# Mutational analysis of a nanobody designed against an excisionase

The target is an excisionase from Actinomycetes, possibly a single domain of it: MSTDRLWTLQELAKFLGVPTQSIYQMNWKGTGPRSYKVGRHRRYDPRDVQQWLETRSSDAGSGR

The starting binder is a nanobody (VHH) of 117 residues: QVQLQESGGGLVQAGGSLRLSCKASGITSKINVTTWYRQAPGKERELVALINIIGYIKTVDSVKGRFTISRDNVQNTVYLEMNNLKPEDTAVYYCNAFIFEYLRNYWGQGTQVTVSS

This is the structural model for those sequences.
């Protein structure tokens, strides 16, 4: 998997299967994956997104 | 409470096929991303393939063309079809489900896949 290409906010929303407004809310709340500003735009490294998914709260009964 | 159960692992000869299943239960919200990982002895866990709620699929290059991920929304089950298996595919395979509404991920217990020469 190549991770050299950063994602737009719209690509992150598509990946998570949510409206872009949900990403804006995450950014406002500070609960989303690490992002980088390129000018006025936020960009996301897919590797950071995957790590963010894995580090959300986990139930002990459903995994390691 | 959400629970994931992997099944379908086993011992198979090189060139063979297996179909792994990840069945989710206890779901009160939609699973946004389901991911298969694998971990071989002495190695770090690695991503294999994922599928999201709208059908986006990502498969890592090392298994592309050999492994196919799919979803059955009626059964709340995600599959990993593994063809042309090689000894280097030997690992414990784990499924992971991410639910955006809760900002949580859930893991199964894992299923062993062993590919002999």
């Amino acid at each position: 998997m190549s991770t050299d290409r950063l994602w737009t906010l719209q690509e992150l929303a598509k990946f998570l299967g949510v409206p872009t407004q949900s990403i804006y809310q995450m950014n406002w709340k500070g609960t989303g994956p690490r992002s980088y500003k390129v000018g006025r735009h936020r960009r996301y490294d897919p590797r950071d997104v995957q790590q963010w998914l894995e580090t959300r709260s986990s139930d002990a009964g459903s995994g390691r | 409470q959400v629970q994931l159960q992997e099944s379908g692992g086993g011992l198979v000869q090189a060139g063979g096929s297996l179909r792994l299943s990840c069945k989710a239960s206890g779901i009160t919200s939609k699973i946004n991303v389901t991911t298969w990982y694998r971990q071989a002895p002495g190695k770090e866990r690695e991503l294999v393939a994922l599928i999201n709620i709208i059908g986006y699929i990502k498969t890592v290059d090392s298994v592309k063309g050999r492994f196919t991920i799919s979803r059955d929304n009626v059964q709340n089950t995600v599959y990993l079809e593994m063809n042309n298996l090689k000894p280097e595919d030997t690992a414990v395979y784990y499924c992971n489900a991410f639910i955006f509404e809760y900002l949580r991920n859930y893991w199964g217990q894992g299923t062993q896949v062993t590919v002999s020469s």

Residues are numbered sequentially along each chain, not by an antibody scheme. The binder's CDR1 and CDR2 meet the target's helical residues K14, F15 and L16 and the adjoining loop residue G17. CDR3 covers a largely hydrophobic surface formed by target L16, V18, S22, M26, W52 and L53 and extends past R56 and S57, while the framework meets target Q50 and E54.

All structures and binding outcomes described here come from computation, not measurement. Each mutant is compared with the parent sequence, the best design up to that point, and all mutations are in the binder.

## E101->D

E101, in CDR3, has no steady contact with the target. Shortening it to aspartate is predicted to be harmless but brings no gain, and the parent sequence stands. D101 is equally detached, which probably explains the indifference.

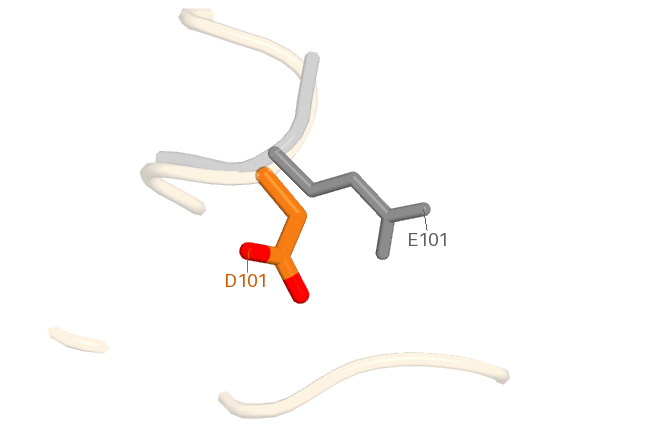
E101->D is shown with no target residue near enough to draw; in close-ups the old side chain is gray, the new one orange and the target blue. Only one of the repeated predictions is pictured each time, with dashes for its possible hydrogen bonds; a bond that most other predictions lack is treated as absent in the text.

## I53->N

I53, in CDR2, rests against target G17. Asparagine here is predicted to stabilize the complex, and the mutant becomes the parent sequence. N53 keeps the contact and adds a hydrogen bond to the G17 backbone, while binder I54 moves from target K14 to G17. Glycine leaves its backbone accessible, so an amide plausibly suits it better than a hydrocarbon does.

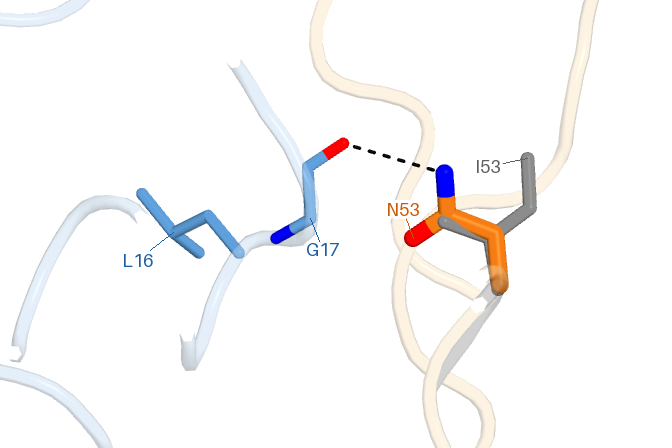
I53->N is shown beside target L16 and G17.

## Y56->G/R104->K/N105->D

Y56 of CDR2 lies against target F15. In CDR3, R104 touches target S57, and N105 hydrogen-bonds to the backbone of target L53, E54 and R56. The triple mutant is strongly disfavored by the calculation and is discarded. No reliable binding geometry emerges. Losing the ring and placing an acid near target E54 may both cost something, but the effects cannot be separated.

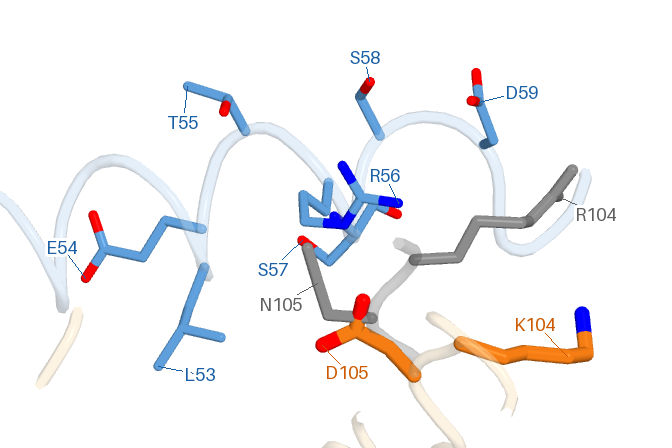
N105->D and R104->K are shown with target L53 through D59.

## N32->T/Y56->G/F100->L

N32 of CDR1 hydrogen-bonds to the target L16 backbone, Y56 covers target F15, and F100 of CDR3 contacts target L16, V18, S22 and M26. Changing all three gives a large predicted loss, so the parent sequence is retained. The mutant cannot be placed on the target with confidence, perhaps because contacts in all three CDRs are disturbed at once.

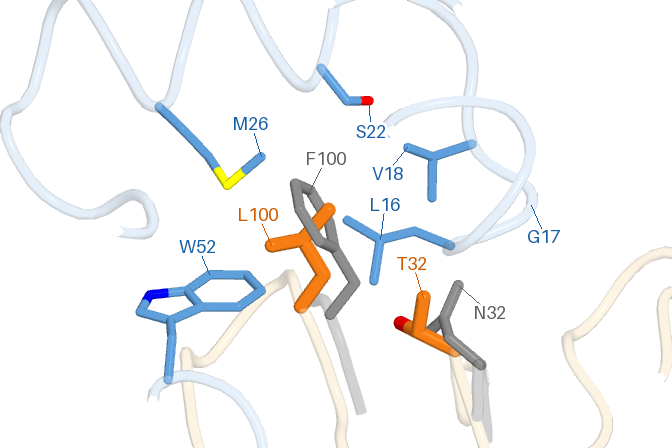
F100->L and N32->T are shown with target L16, G17, V18, S22, M26 and W52.

## N53->Q

N53 touches target G17 and hydrogen-bonds to its backbone. Lengthening it to glutamine is predicted to be harmful, and asparagine stays. Q53 makes the same contacts, so these do not explain the difference. The longer, more flexible side chain may cost more to hold in place.

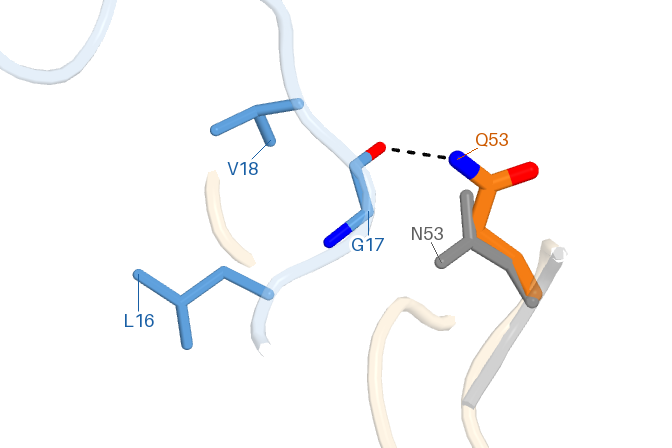
N53->Q is shown near target L16, G17 and V18.

## Y56->S

The ring of binder Y56 leans on target F15. The calculation disfavors serine, which is not adopted. S56 only grazes target K14, and binder I54 loses its contact with target G17. The likely cost is the removal of nonpolar surface with nothing to replace it.

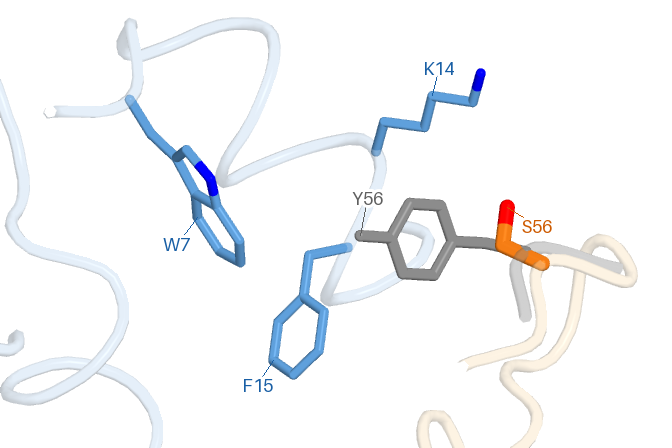
Y56->S is shown with target W7, K14 and F15.

## Y56->R/F98->M/L103->V

Binder Y56 contacts target F15. In CDR3, F98 nestles among target L16, W52, L53 and R56, and L103 touches target T31 and W52. Together these mutations are predicted to destabilize the complex severely, and they are dropped. The nanobody binds in a different orientation: its R56 forms a salt bridge with target E54, M98 meets target F15 and Q50, and V103 meets target W7 and E11. The altered side chains apparently no longer hold the original arrangement, and the new salt bridge does not compensate.

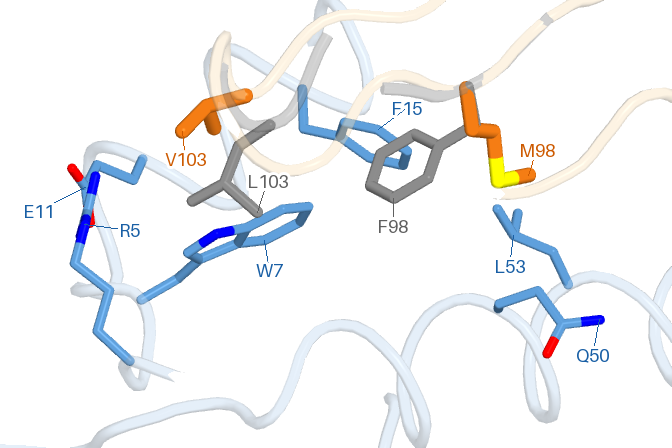
L103->V and F98->M are shown with the parent binder superposed on the mutant's pose, near target R5, W7, E11, F15, Q50 and L53.

## N105->G

N105 lies against target E54 and hydrogen-bonds to the backbone of target L53, E54 and R56. Removing its side chain yields a predicted gain, and G105 enters the parent sequence. Glycine forms a main-chain hydrogen bond with target R56. Binder N96 now hydrogen-bonds to target S57 and framework W107 settles against the same serine, although binder Y37 loses its bond to target E54. The vacated space seems to let this target segment approach other binder residues.

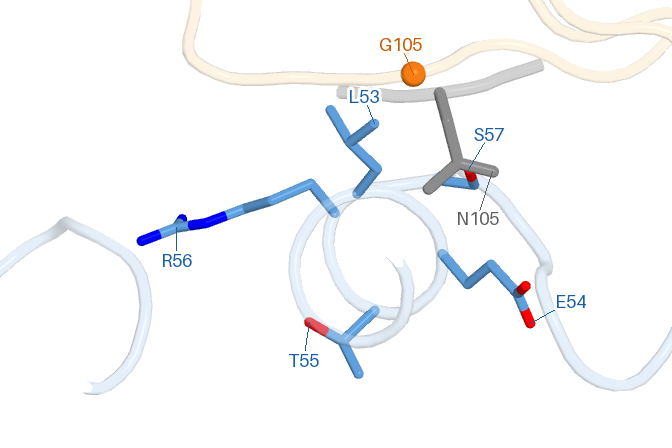
N105->G is shown with target L53 through S57.

## L50->I/F100->G/G105->P

L50 of CDR2 touches target F15, F100 covers target L16, V18, S22 and M26, and G105 bonds to the target R56 backbone. This combination is predicted to be very harmful and is set aside. The binder shifts, bringing I50 to target Q50 and P105 to target A60, while G100 scarcely reaches target V18. Some new contacts form, but binder Y37, N52 and N53 lose hydrogen bonds to target Q50, K14 and G17, respectively. The missing ring and proline's lack of a backbone NH are both plausible contributors.

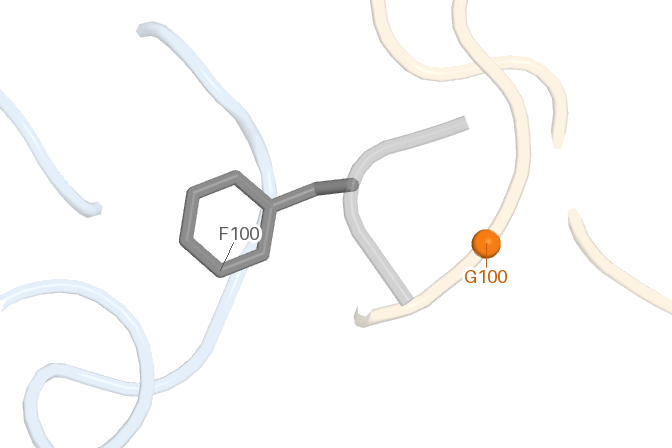
F100->G is shown with the parent binder superposed on the mutant's pose and no target residue close enough to draw.

## F98->L/L103->I/G105->Y

F98 and L103 both contact target W52, with F98 also reaching target L16, L53 and R56, whose backbone bonds to G105. A large predicted loss follows from these mutations, and none is kept. The model finds no dependable placement. Reduced hydrophobic packing and crowding at position 105 could each be responsible.

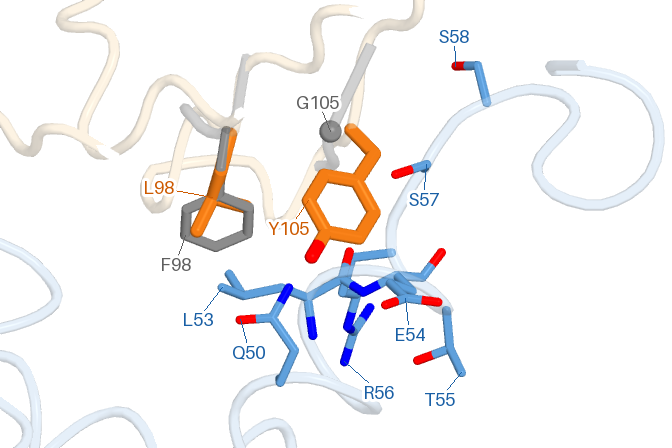
G105->Y and F98->L are shown with the mutant superposed on the parent's pose, near target Q50 and L53 through S58.

## K30->R

K30, in CDR1, makes no lasting contact with the target. The calculation is indifferent to arginine, so lysine remains. R30 preserves the charge and likewise stays out of the interface.

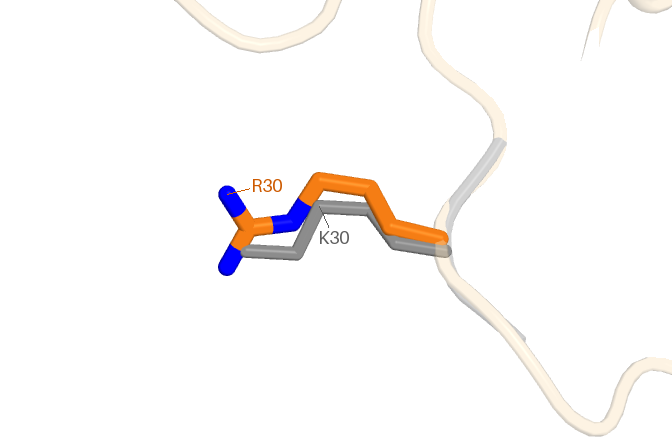
K30->R is shown with no target residue within drawing range.

## F100->Y

F100 spans target L16, V18, S22 and M26. Adding a hydroxyl is predicted to be neutral, leaving the parent sequence unchanged. Y100 keeps its contacts with target V18, S22 and M26 and hydrogen-bonds to the S22 backbone, and binder L103 gains a contact with M26. The ring no longer reaches target L16, which may offset these additions.

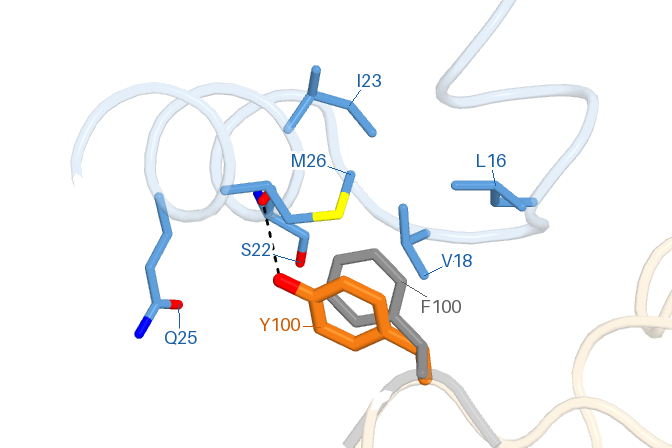
F100->Y is shown with target L16, V18, S22, I23, Q25 and M26.

## Y56->I/K58->I/R104->K

Binder Y56 rests on target F15, K58 of CDR2 has no steady partner in the parent sequence, and R104 only brushes target R56. The triple mutant is favored by the calculation and becomes the parent sequence. I56 lies against target M1 and K14, while I58 contacts target T3, W7 and F15. K104 remains marginal. The isoleucines probably help by keeping F15 covered while extending the nonpolar interface, although no mutant isolates any of the three changes.

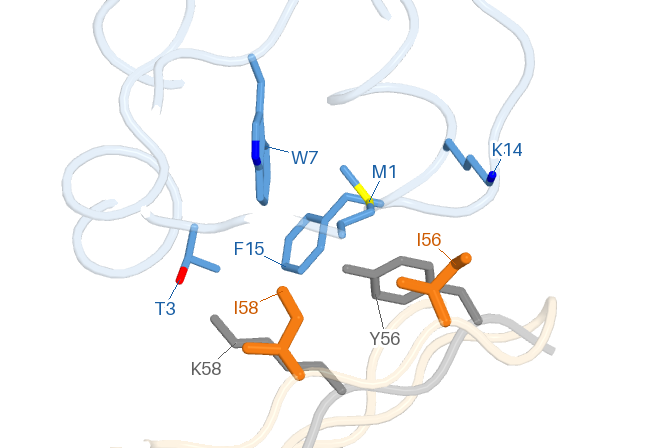
Y56->I and K58->I are shown with target M1, T3, W7, K14 and F15.

## G105->K

In the current parent sequence, G105 lightly touches target R56 and S57. Lysine is predicted to destabilize the complex greatly and is rejected. K105 makes hydrogen bonds to target E54, S57 and S58 and lies along target R56 and S58, but binder N96 and W107 both lose target S57. The new contacts apparently fail to replace the displaced ones.

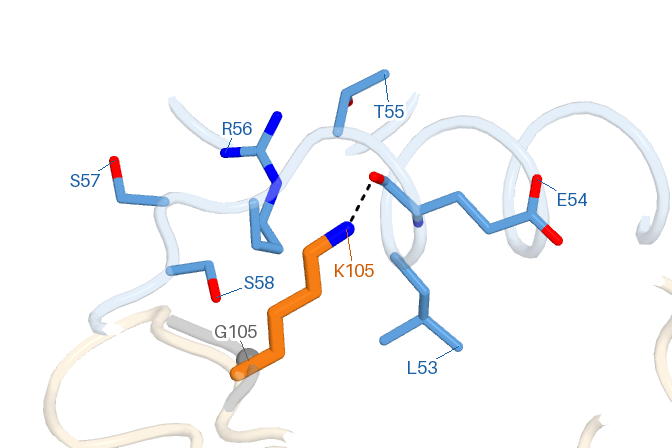
G105->K is shown with target L53 through S58.

## G105->T

Threonine next replaces the same glycine, which skims target R56 and S57. The result is a predicted loss, smaller than with lysine, and glycine is retained. T105 hydrogen-bonds to the backbone of target R56, S57 and S58, and binder Y106 gains a contact with S58. However, N96 and W107 again lose target S57, and F98 loses target R56. Even a small side chain appears to displace this segment.

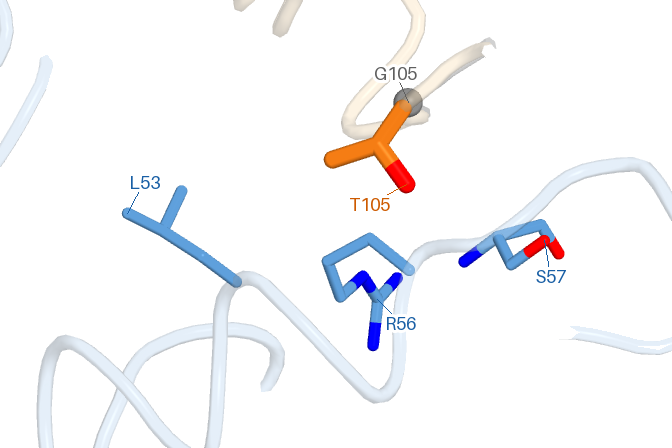
G105->T is shown with target L53, R56 and S57.

## N32->D

N32 hydrogen-bonds to the target L16 backbone. Aspartate, despite its similar shape, is strongly disfavored by the calculation and is not carried forward. D32 loses the bond and only grazes target L16, G17 and V18. A carboxylate cannot donate to a backbone carbonyl as an amide can, and it probably leaves an unpaired charge beside nonpolar residues.

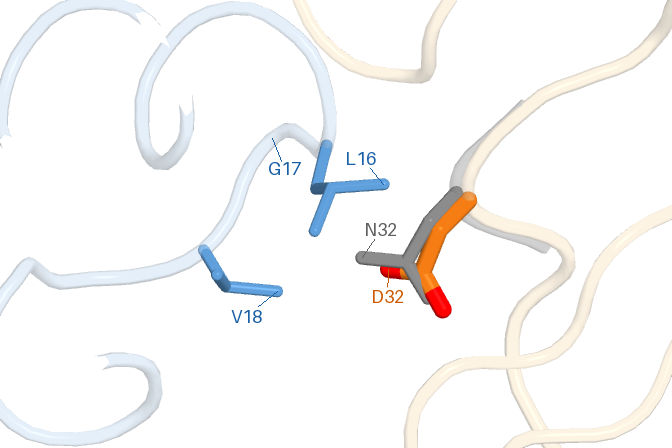
N32->D is shown with target L16, G17 and V18.

## N32->R/V33->L/N52->I

In CDR1, N32 bonds to the backbone of target L16 and V33 touches the same residue. N52 of CDR2 bonds to the backbone of target K14 and F15. Replacing all three is predicted to be highly harmful, and the parent sequence stands. No trustworthy complex is obtained. Added bulk and the loss of both amides are likely causes, though their shares are unknown.

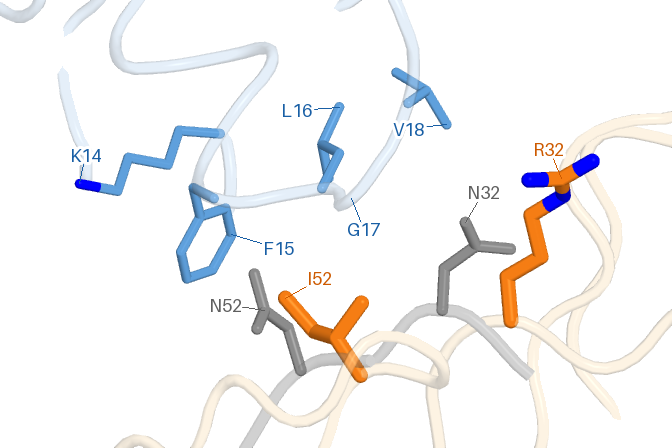
N52->I and N32->R are shown with target K14 through V18.

## The final design and the requirements of the site

The best design carries I53->N/Y56->I/K58->I/R104->K/N105->G. Its interface is modelled with confidence, and the calculation strongly favors it over the starting nanobody.

Its sequence is: QVQLQESGGGLVQAGGSLRLSCKASGITSKINVTTWYRQAPGKERELVALINNIGIIITVDSVKGRFTISRDNVQNTVYLEMNNLKPEDTAVYYCNAFIFEYLKGYWGQGTQVTVSS

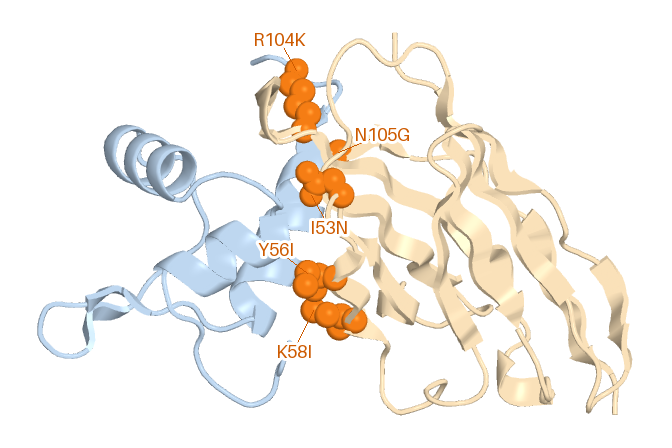
The final complex is shown with the target in pale blue, the binder in pale orange and the mutated side chains as orange spheres.

The predictions favor short amides along the target backbone from K14 to G17, supplied by binder N32, N52 and N53. An acid at position 32 or a longer amide at position 53 is disfavored, whereas N52 was changed only in combination.

They also favor nonpolar cover on both sides of this stretch. Binder L50, I56 and I58 cover target F15 and the neighboring M1, T3, W7 and K14, and serine at position 56 is a poor substitute for a large side chain. Binder V33, F98, F100 and L103 cover the surface around target L16, M26 and W52. Tyrosine is tolerated at position 100, but every combination that removes the ring at 98 or 100 gives a large predicted loss.

Finally, the predictions favor glycine at binder position 105, which appears to leave room for N96 and W107 to meet target S57. Side chains there are best avoided, even when they add hydrogen bonds. Conservative changes at the noncontacting binder positions 30 and 101 offer no predicted benefit.